The target is the bacterial RNA-binding protein KhpA: MPETMTGELVEYLAKVLVDHPEAVSVTEEVHGDRVTVHLTVHEDDYGKVIGKGGRIATSLRTLAKVAAVREDVRVNVEIGH

The starting binder is a nanobody, numbered sequentially along its chain: QVQLVESGGGLVQAGGSLRLSCAASGITISGYSMAWYRQDPGKQRALVARILRLGSTVYDDSVKGRFTISRDNAKNTVHLQMNSLKPEDTAVYYCNAATFFTGDNYWGQGTQVTVSS

Structure prediction before any mutation:
């Protein structure tokens, strides 16, 4: 389970967007007020999370930044498979 | 009924120390992001320190190296160790407990900290 509210949001949204929600993994690196959220999805789902032209990934990152404000952190989301 | 009860505030000379405690009832803090906020008259509450569910901490720049937030999930308490206190640290300090998906956002009554020159 993610430690941060941002991590919880990213995990939730990823699981809704993919065909293999059981393969969704979120890990977090917290250093001071900086948080890196590592989202990993099944290789067949990577394109669904990135989206055409990266548009889904951009939307995820925007929402993650809004959630990060609630815990006074600055967030970066890294997406892989 | 959820309650957060702060204690440990008071009057202290500059350079001194205080330890604030926040006792929670009606919730189990292990599922919560816990924080201390301060409020100056006429201003919104401002973050002082936050401790995340697994122990990661965030501090306002003005208190780094002087204040330490800690949680004791077994005792359902959060603490703020305030060292090297300055007159600028004078404020009402509030304990906060929050979650994302359930939308919980609980506040204590506040405890006054006054640091004299």
């Amino acid at each position: 389970m993610p430690e941060t509210m941002t991590g919880e949001l990213v995990e939730y949204l990823a699981k809704v967007l993919v065909d293999h929600p059981e393969a969704v993994s979120v890990t977090e690196e917290v250093h001071g007020d900086r948080v890196t959220v590592h989202l990993t999805v099944h290789e067949d789902d990577y394109g669904k999370v990135i989206g055409k032209g990266g548009r889904i990934a951009t939307s995820l990152r925007t929402l993650a930044k809004v959630a990060a404000v609630r815990e006074d952190v600055r967030v970066n989301v890294e997406i892989g498979h | 009924q959820v309650q957060l009860v702060e204690s440990g505030g008071g009057l202290v000379q500059a350079g001194g120390s205080l330890r604030l405690s926040c006792a929670a009832s009606g919730i189990t803090i292990s599922g919560y992001s816990m924080a201390w906020y301060r409020q100056d008259p006429g201003k919104q509450r401002a973050l002082v320190a936050r401790i995340l569910r697994l122990g990661s901490t965030v501090y306002d720049d003005s208190v780094k190296g002087r204040f330490t937030i800690s949680r004791d999930n077994a005792k359902n308490t959060v603490h703020l160790q305030m060292n090297s206190l300055k007159p600028e640290d004078t404020a009402v300090y509030y304990c906060n407990a929050a979650t994302f998906f359930t939308g919980d956002n609980y506040w204590g009554q506040g405890t006054q900290v006054t640091v004299s020159s």

All structures and binding outcomes here are computed predictions, and none has been checked by experiment.

Round 1. What is your best estimate: does S56R strengthen, weaken or preserve binding compared with the starting design, our first reference?

Result: It weakens predicted binding greatly. In the binder's CDR2 loop, Ser56 hydrogen-bonds to target Glu3 through both backbone and side chain, and rests against target Val30. With arginine, no reliable complex emerges. Its charge suits a glutamate, but it is probably too long to replace serine's close-range bond.

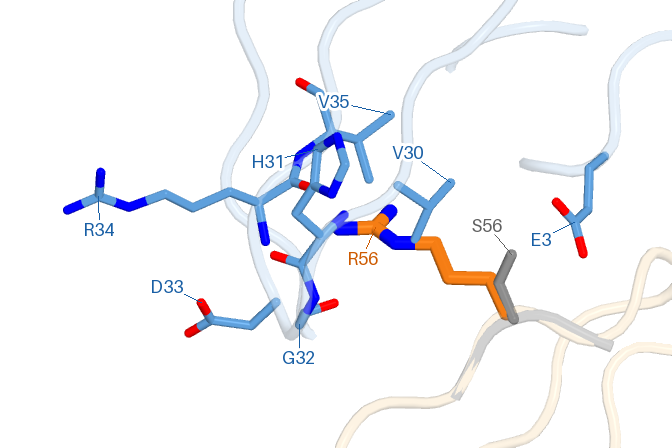
S56R is overlaid on the reference pose near target Glu3 and Val30, with the old side chain gray, the new one orange and target residues blue. In every panel, a dashed line is a polar contact in that particular model; the description keeps to bonds found in a majority of the models.

Round 2. What happens to binding if we go with S33G, L54F and F100L?

Result: Predicted binding gets much weaker. In the reference, CDR1 Ser33 hydrogen-bonds to target Glu71, CDR2 Leu54 contacts target Glu3, and CDR3 Phe100 lies against target Met5, Glu8 and Leu9. The variant cannot be placed with confidence. Losing serine's hydroxyl may matter, but the three effects cannot be separated.

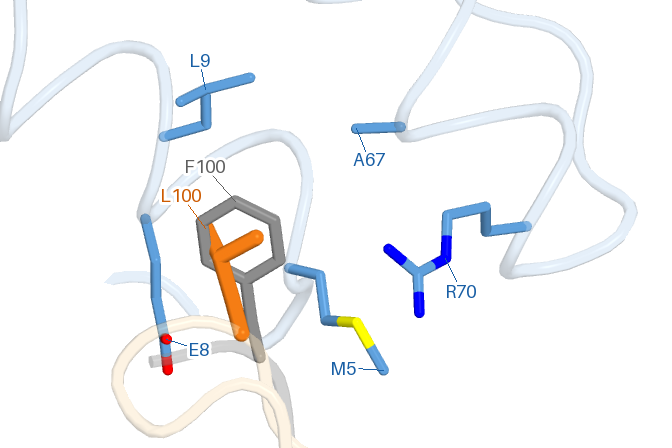
F100L is shown beside target Met5, Glu8 and Leu9.

Round 3. Do V58R, F100I and F101H make this a weaker binder?

Result: Yes, far weaker in the prediction. CDR2 Val58 normally touches target Asp33, while binder Phe100 and Phe101 cover a target helix at Met5, Glu8, Leu9 and Tyr12. No convincing arrangement replaces these contacts. Reduced nonpolar coverage of the helix is one possible cause.

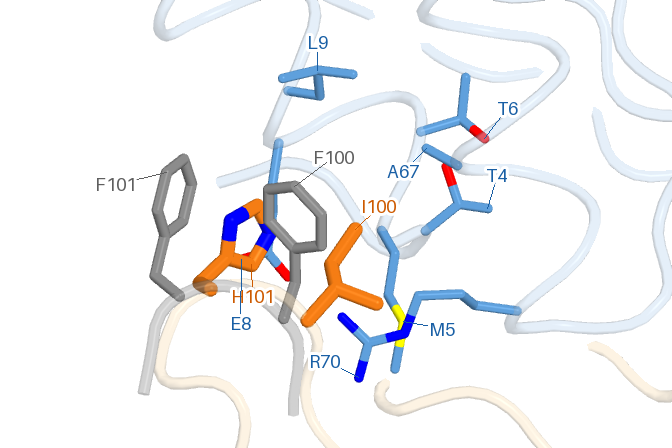
F100I and F101H are laid onto the reference pose near target Met5, Glu8 and Leu9.

Round 4. How do A98Y, F100R and F101V affect this binder compared with the reference?

Result: It is predicted to underperform the reference. All three changes lie in CDR3, where Ala98 only grazes target Met5 and the two phenylalanines cover the same helix. The variant's placement is uncertain. Added bulk at 98, a charge facing nonpolar residues at 100 and a lost ring at 101 could each contribute.

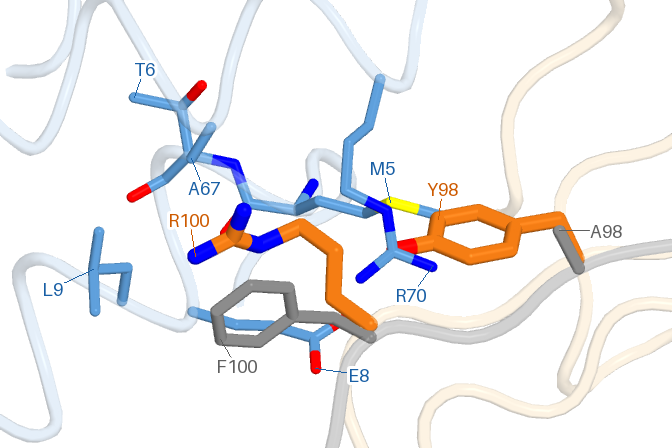
F100R and A98Y are superimposed on the reference pose beside target Met5, Leu9 and Arg70.

Round 5. Would the L54I variant bind more weakly than the reference, or more strongly?

Result: Much more weakly, according to the prediction. Binder Leu54 leans on target Glu3 and hydrogen-bonds to it through its backbone, whereas isoleucine yields no dependable pose. The two residues are equal in size, so shape is the likely issue: isoleucine branches right beside the backbone and may disturb the loop.

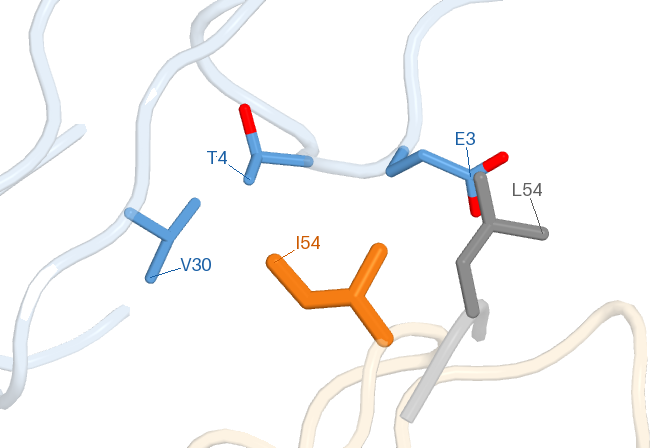
L54I appears with target Glu3, Thr4 and Val30.

Round 6. Would you estimate that L52R strengthens, weakens or preserves binding?

Result: It weakens it sharply, by the computed estimate. CDR2 Leu52 sits against target Glu3, and the arginine variant finds no clear binding position. Although target Glu3 and Glu71 are nearby, this spot seems to favor nonpolar packing over a long, charged side chain.

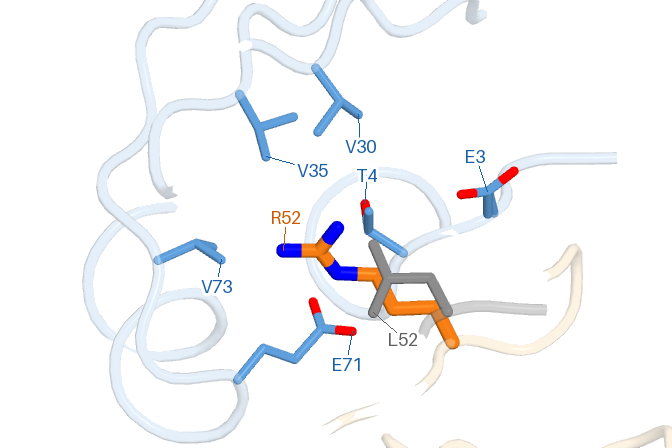
L52R is drawn among target Glu3, Thr4, Val30 and Glu71.

Round 7. What happens to binding with R53P?

Result: Modelled binding gets far weaker. CDR2 Arg53 forms a salt bridge with target Glu8, hydrogen-bonds to the backbone of target Pro2 and touches target Glu3. With proline, no trustworthy complex is found. Proline both removes the charge and restricts the backbone, and either could explain the loss.

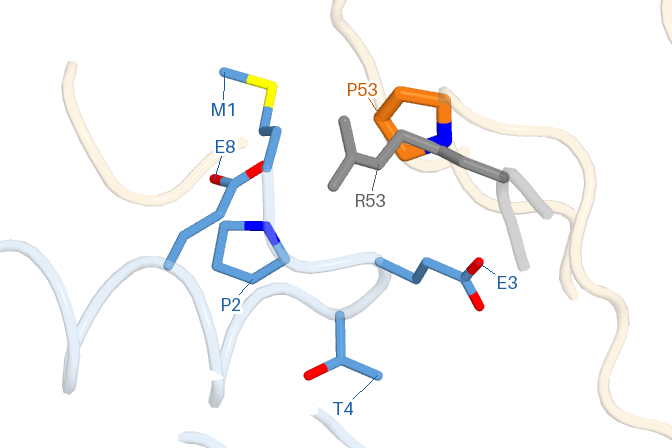
R53P is shown near target Pro2, Glu3 and Glu8.

Round 8. Does L54Y make this nanobody a weaker binder?

Result: No, it is predicted to be a stronger one. Binder Tyr54 keeps leucine's packing and backbone hydrogen bond with target Glu3, and adds a hydrogen bond to the backbone of target Met1. A ring tipped with a hydroxyl plausibly supplies both a packing surface and the reach to meet the target's N-terminus. The L54Y design becomes the reference.

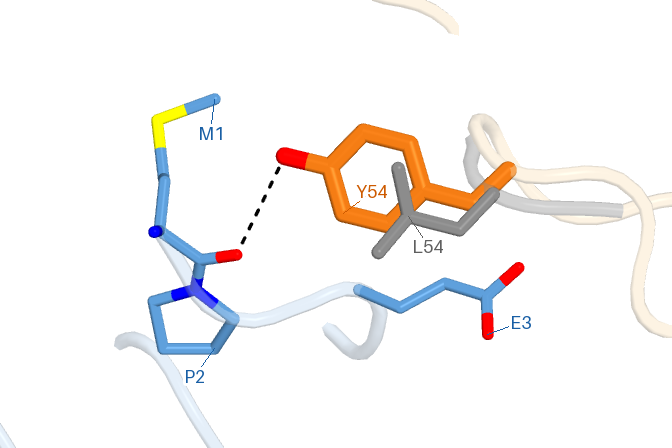
L54Y is shown beside target Met1, Pro2 and Glu3.

Round 9. How does adding L52F compare with this reference?

Result: It is expected to underperform. Binder Leu52 touches target Glu3 and Glu71, and phenylalanine extends that to Thr4 and Val30. Binder Tyr37 and Val58 also gain packing. However, binder Arg50 loses its salt bridge to target Asp72, and binder Tyr54 loses its bond to target Met1. In this setting, the polar losses may outweigh the added packing.

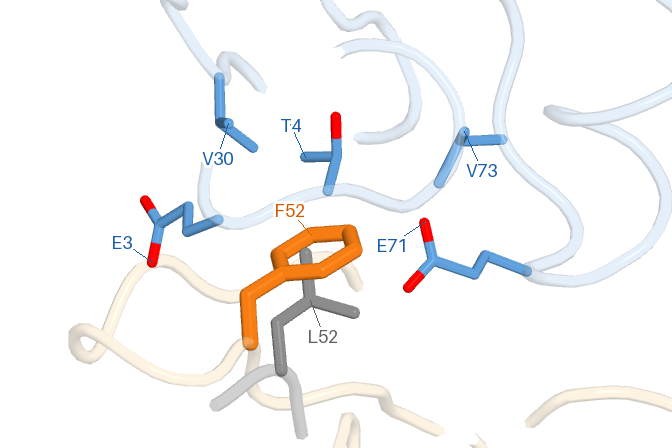
L52F appears among target Glu3, Thr4, Val30 and Glu71.

Round 10. Would the Y54A variant be weaker than the reference, or stronger?

Result: Far weaker, as modelled. Alanine removes the ring that lies against target Glu3 and the hydroxyl that reaches target Met1, and the binder's position becomes uncertain. Alanine could still offer a backbone hydrogen bond, which suggests that the side chain itself matters here.

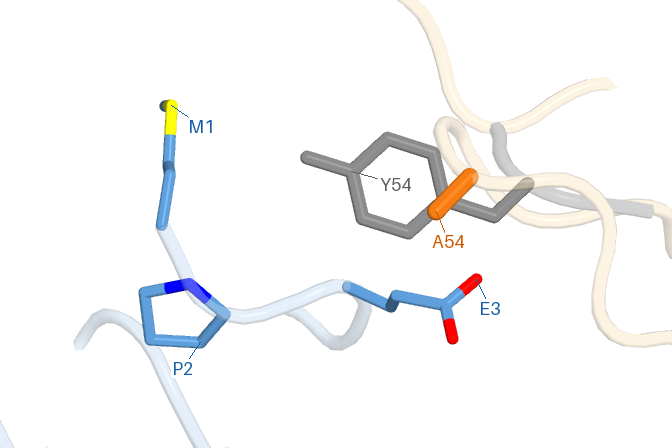
Y54A is drawn with target Met1, Pro2 and Glu3.

Round 11. By your best estimate, does V58A strengthen, weaken or preserve binding?

Result: It weakens predicted binding greatly. Binder Val58 rests on target Asp33, and trimming it to alanine leaves no reliable pose. Valine may support this edge of the interface in the current design, though its modest contact hardly explains so large a drop.

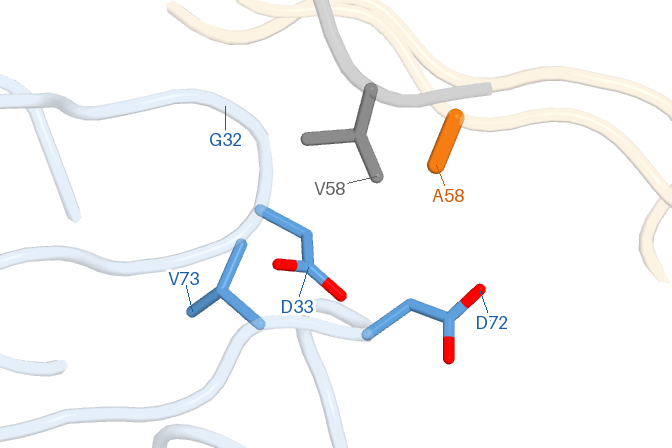
V58A is shown near target Gly32, Asp33, Asp72 and Val73.

Round 12. What happens to binding if we choose Y59Q?

Result: Nothing really; predicted binding is roughly unchanged. Neither tyrosine nor glutamine at this CDR2 position keeps a steady contact with the target, which fits the neutral outcome. The reference still carries only L54Y.

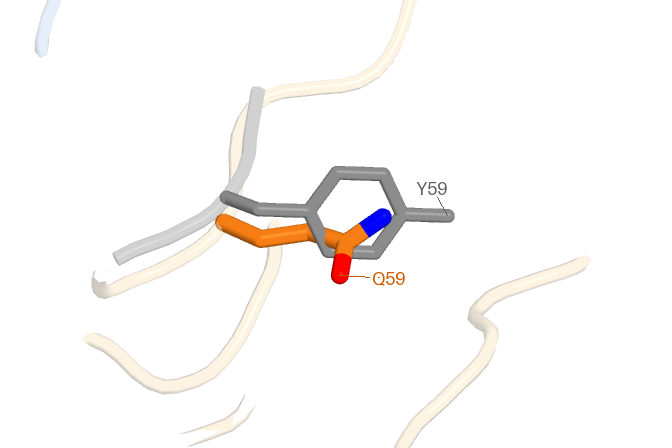
Y59Q is shown with no target residue close enough to draw.

Round 13. Do Y59Q and F100L together make this a weaker binder?

Result: No, a stronger one, by prediction. Binder Gln59 still has no steady target contact. Binder Leu100 meets target Met5 and Leu9 as phenylalanine does, and neighboring Phe101 now reaches target Leu9 too. Since Y59Q alone is neutral, F100L probably supplies the gain, at least alongside Gln59. The smaller leucine may let Phe101 settle against the helix. Both changes join L54Y in the reference.

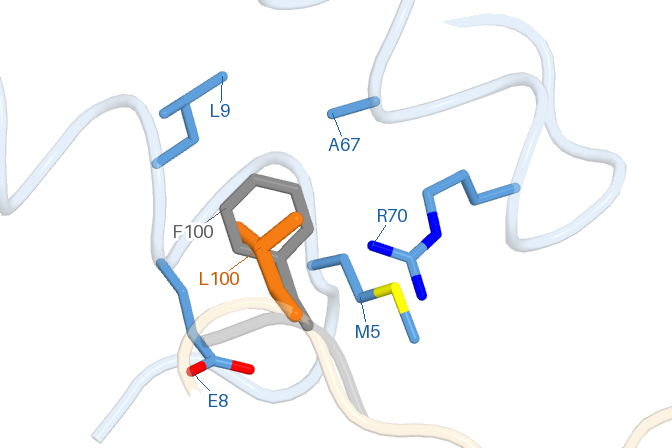
F100L appears beside target Met5, Glu8 and Leu9.

Round 14. How would you rate Y54E, V58T and A98L against the reference?

Result: The variant is predicted to underperform by a wide margin. It has no well-defined pose to replace the contacts of binder Tyr54 with target Met1 and Glu3, Val58 with target Asp33, and Ala98, faintly, with target Met5. Glutamate at 54 could repel target Glu3, but the other changes may share the blame.

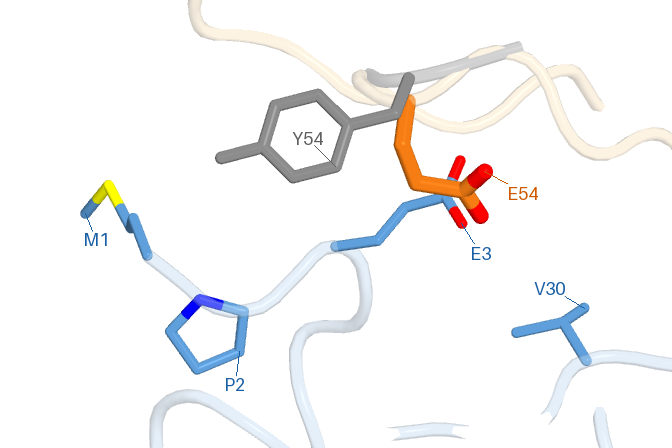
Y54E is laid onto the reference pose near target Met1, Pro2 and Glu3.

Round 15. Would L100I bind more weakly than the reference, or more strongly?

Result: Much more weakly, as computed. Binder Ile100 still touches target Met5 and Leu9. Elsewhere, binder Arg50 gains a hydrogen bond to the backbone of target Glu71, and binder Arg53 stops packing against target Glu3. These shifts do not explain the size of the loss. Isoleucine's branching may fit the helix less well than leucine or phenylalanine does.

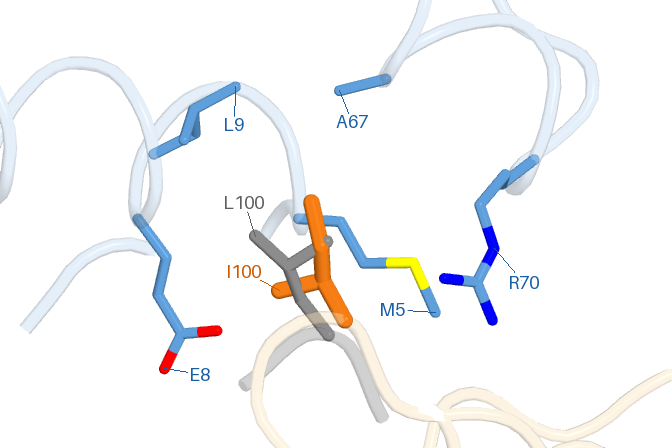
L100I is drawn near target Met5, Leu9, Ala67 and Arg70.

Round 16. Do you estimate that R50F, T99V and F101S strengthen, weaken or preserve binding?

Result: They weaken it severely, by the computed estimate. In the reference, CDR2 Arg50 touches target Glu71 and pairs with target Asp72, while the backbone of CDR3 Thr99 hydrogen-bonds to target Arg70. Binder Phe101 covers target Glu8, Leu9 and Tyr12. The variant gives no credible complex, perhaps because it loses a charge and a helix-covering ring at once.

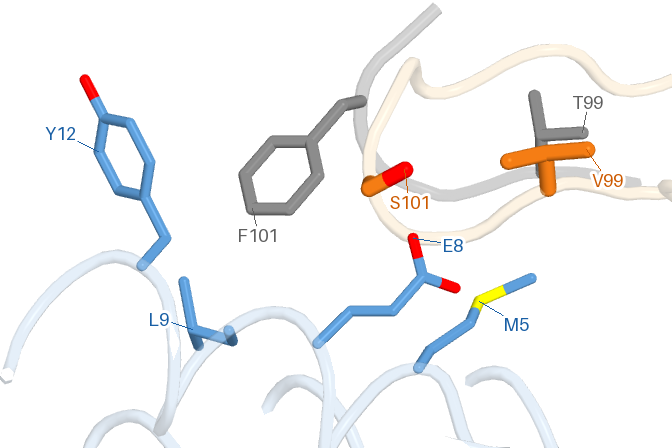
F101S and T99V are overlaid on the reference pose beside target Met5, Glu8, Leu9 and Tyr12.

Round 17. What happens to binding if we combine L52F, R53K and V58A?

Result: Predicted binding improves. Binder Phe52 adds target Thr4 and Val30 to leucine's contacts with Glu3 and Glu71. Binder Lys53 keeps the salt bridge to target Glu8 and the packing against Glu3, but gives up arginine's contact with Met1 and its bond to the Glu3 backbone. Binder Ala58 only brushes target Val30, Gly32, Asp33 and Val73.

Elsewhere in the binder, Arg50 trades its salt bridge with target Asp72 for a bond to the backbone of target Glu71, and Tyr37 gains packing against target Asp72. Tyr54 loses its bond to target Met1 but picks up target Pro2, and Phe101 lets go of target Leu9.

L52F and V58A each hurt when tried alone on an earlier reference. A smaller residue at 58 may make room for the ring at 52, although R53K or the changes adopted in between could also be responsible. All three changes are carried forward.

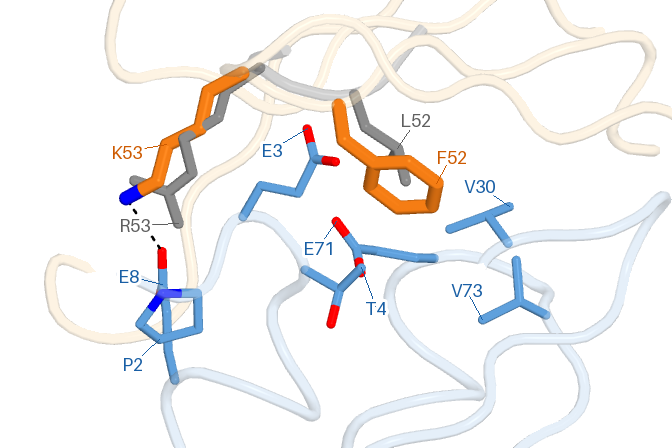
L52F and R53K are shown with target Glu3, Thr4, Glu8, Val30 and Glu71.

The best design overall carries L52F, R53K, L54Y, V58A, Y59Q and F100L. Its interface is confidently modelled, and it is predicted to bind far better than the starting design.

Its sequence is: QVQLVESGGGLVQAGGSLRLSCAASGITISGYSMAWYRQDPGKQRALVARIFKYGSTAQDDSVKGRFTISRDNAKNTVHLQMNSLKPEDTAVYYCNAATLFTGDNYWGQGTQVTVSS

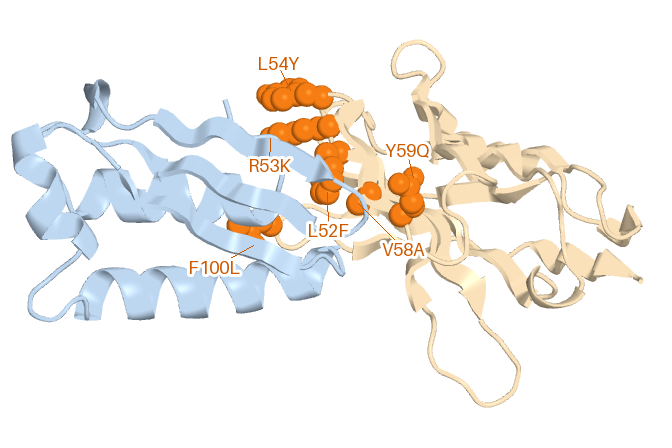
The whole final complex shows the target in pale blue and the binder in pale orange, with side chains that differ from the start as orange spheres.

For KhpA, the predictions favor a CDR2 that wraps around target Glu3, with backbone hydrogen bonds from binder positions 54 to 56 and a small, hydrogen-bonding serine at 56. Tyrosine does best among the residues tried at 54, where it covers the target's N-terminus, and a positive side chain at 53 pairs with target Glu8. Position 52 suits a nonpolar residue, with phenylalanine favored only in the design that also has Lys53 and Ala58.

In CDR3, they favor nonpolar cover for the target helix: Leu100 against target Met5 and Leu9, and Phe101 against target Glu8 and Tyr12. The best design also holds the target stretch from Arg70 to Asp72 through binder Ser33, Arg50 and Thr99 and framework Tyr37 and Leu47, though none of these is tested alone. Binder Gln59 adds a backbone hydrogen bond to target Gly32.

The predictions disfavor arginine at binder positions 52 or 56 despite the acidic surface, proline at 53, alanine at 54, isoleucine at 54 or 100, and trimming Val58 by itself. They favor side chains whose shape fits both the target and their neighbors in the binder.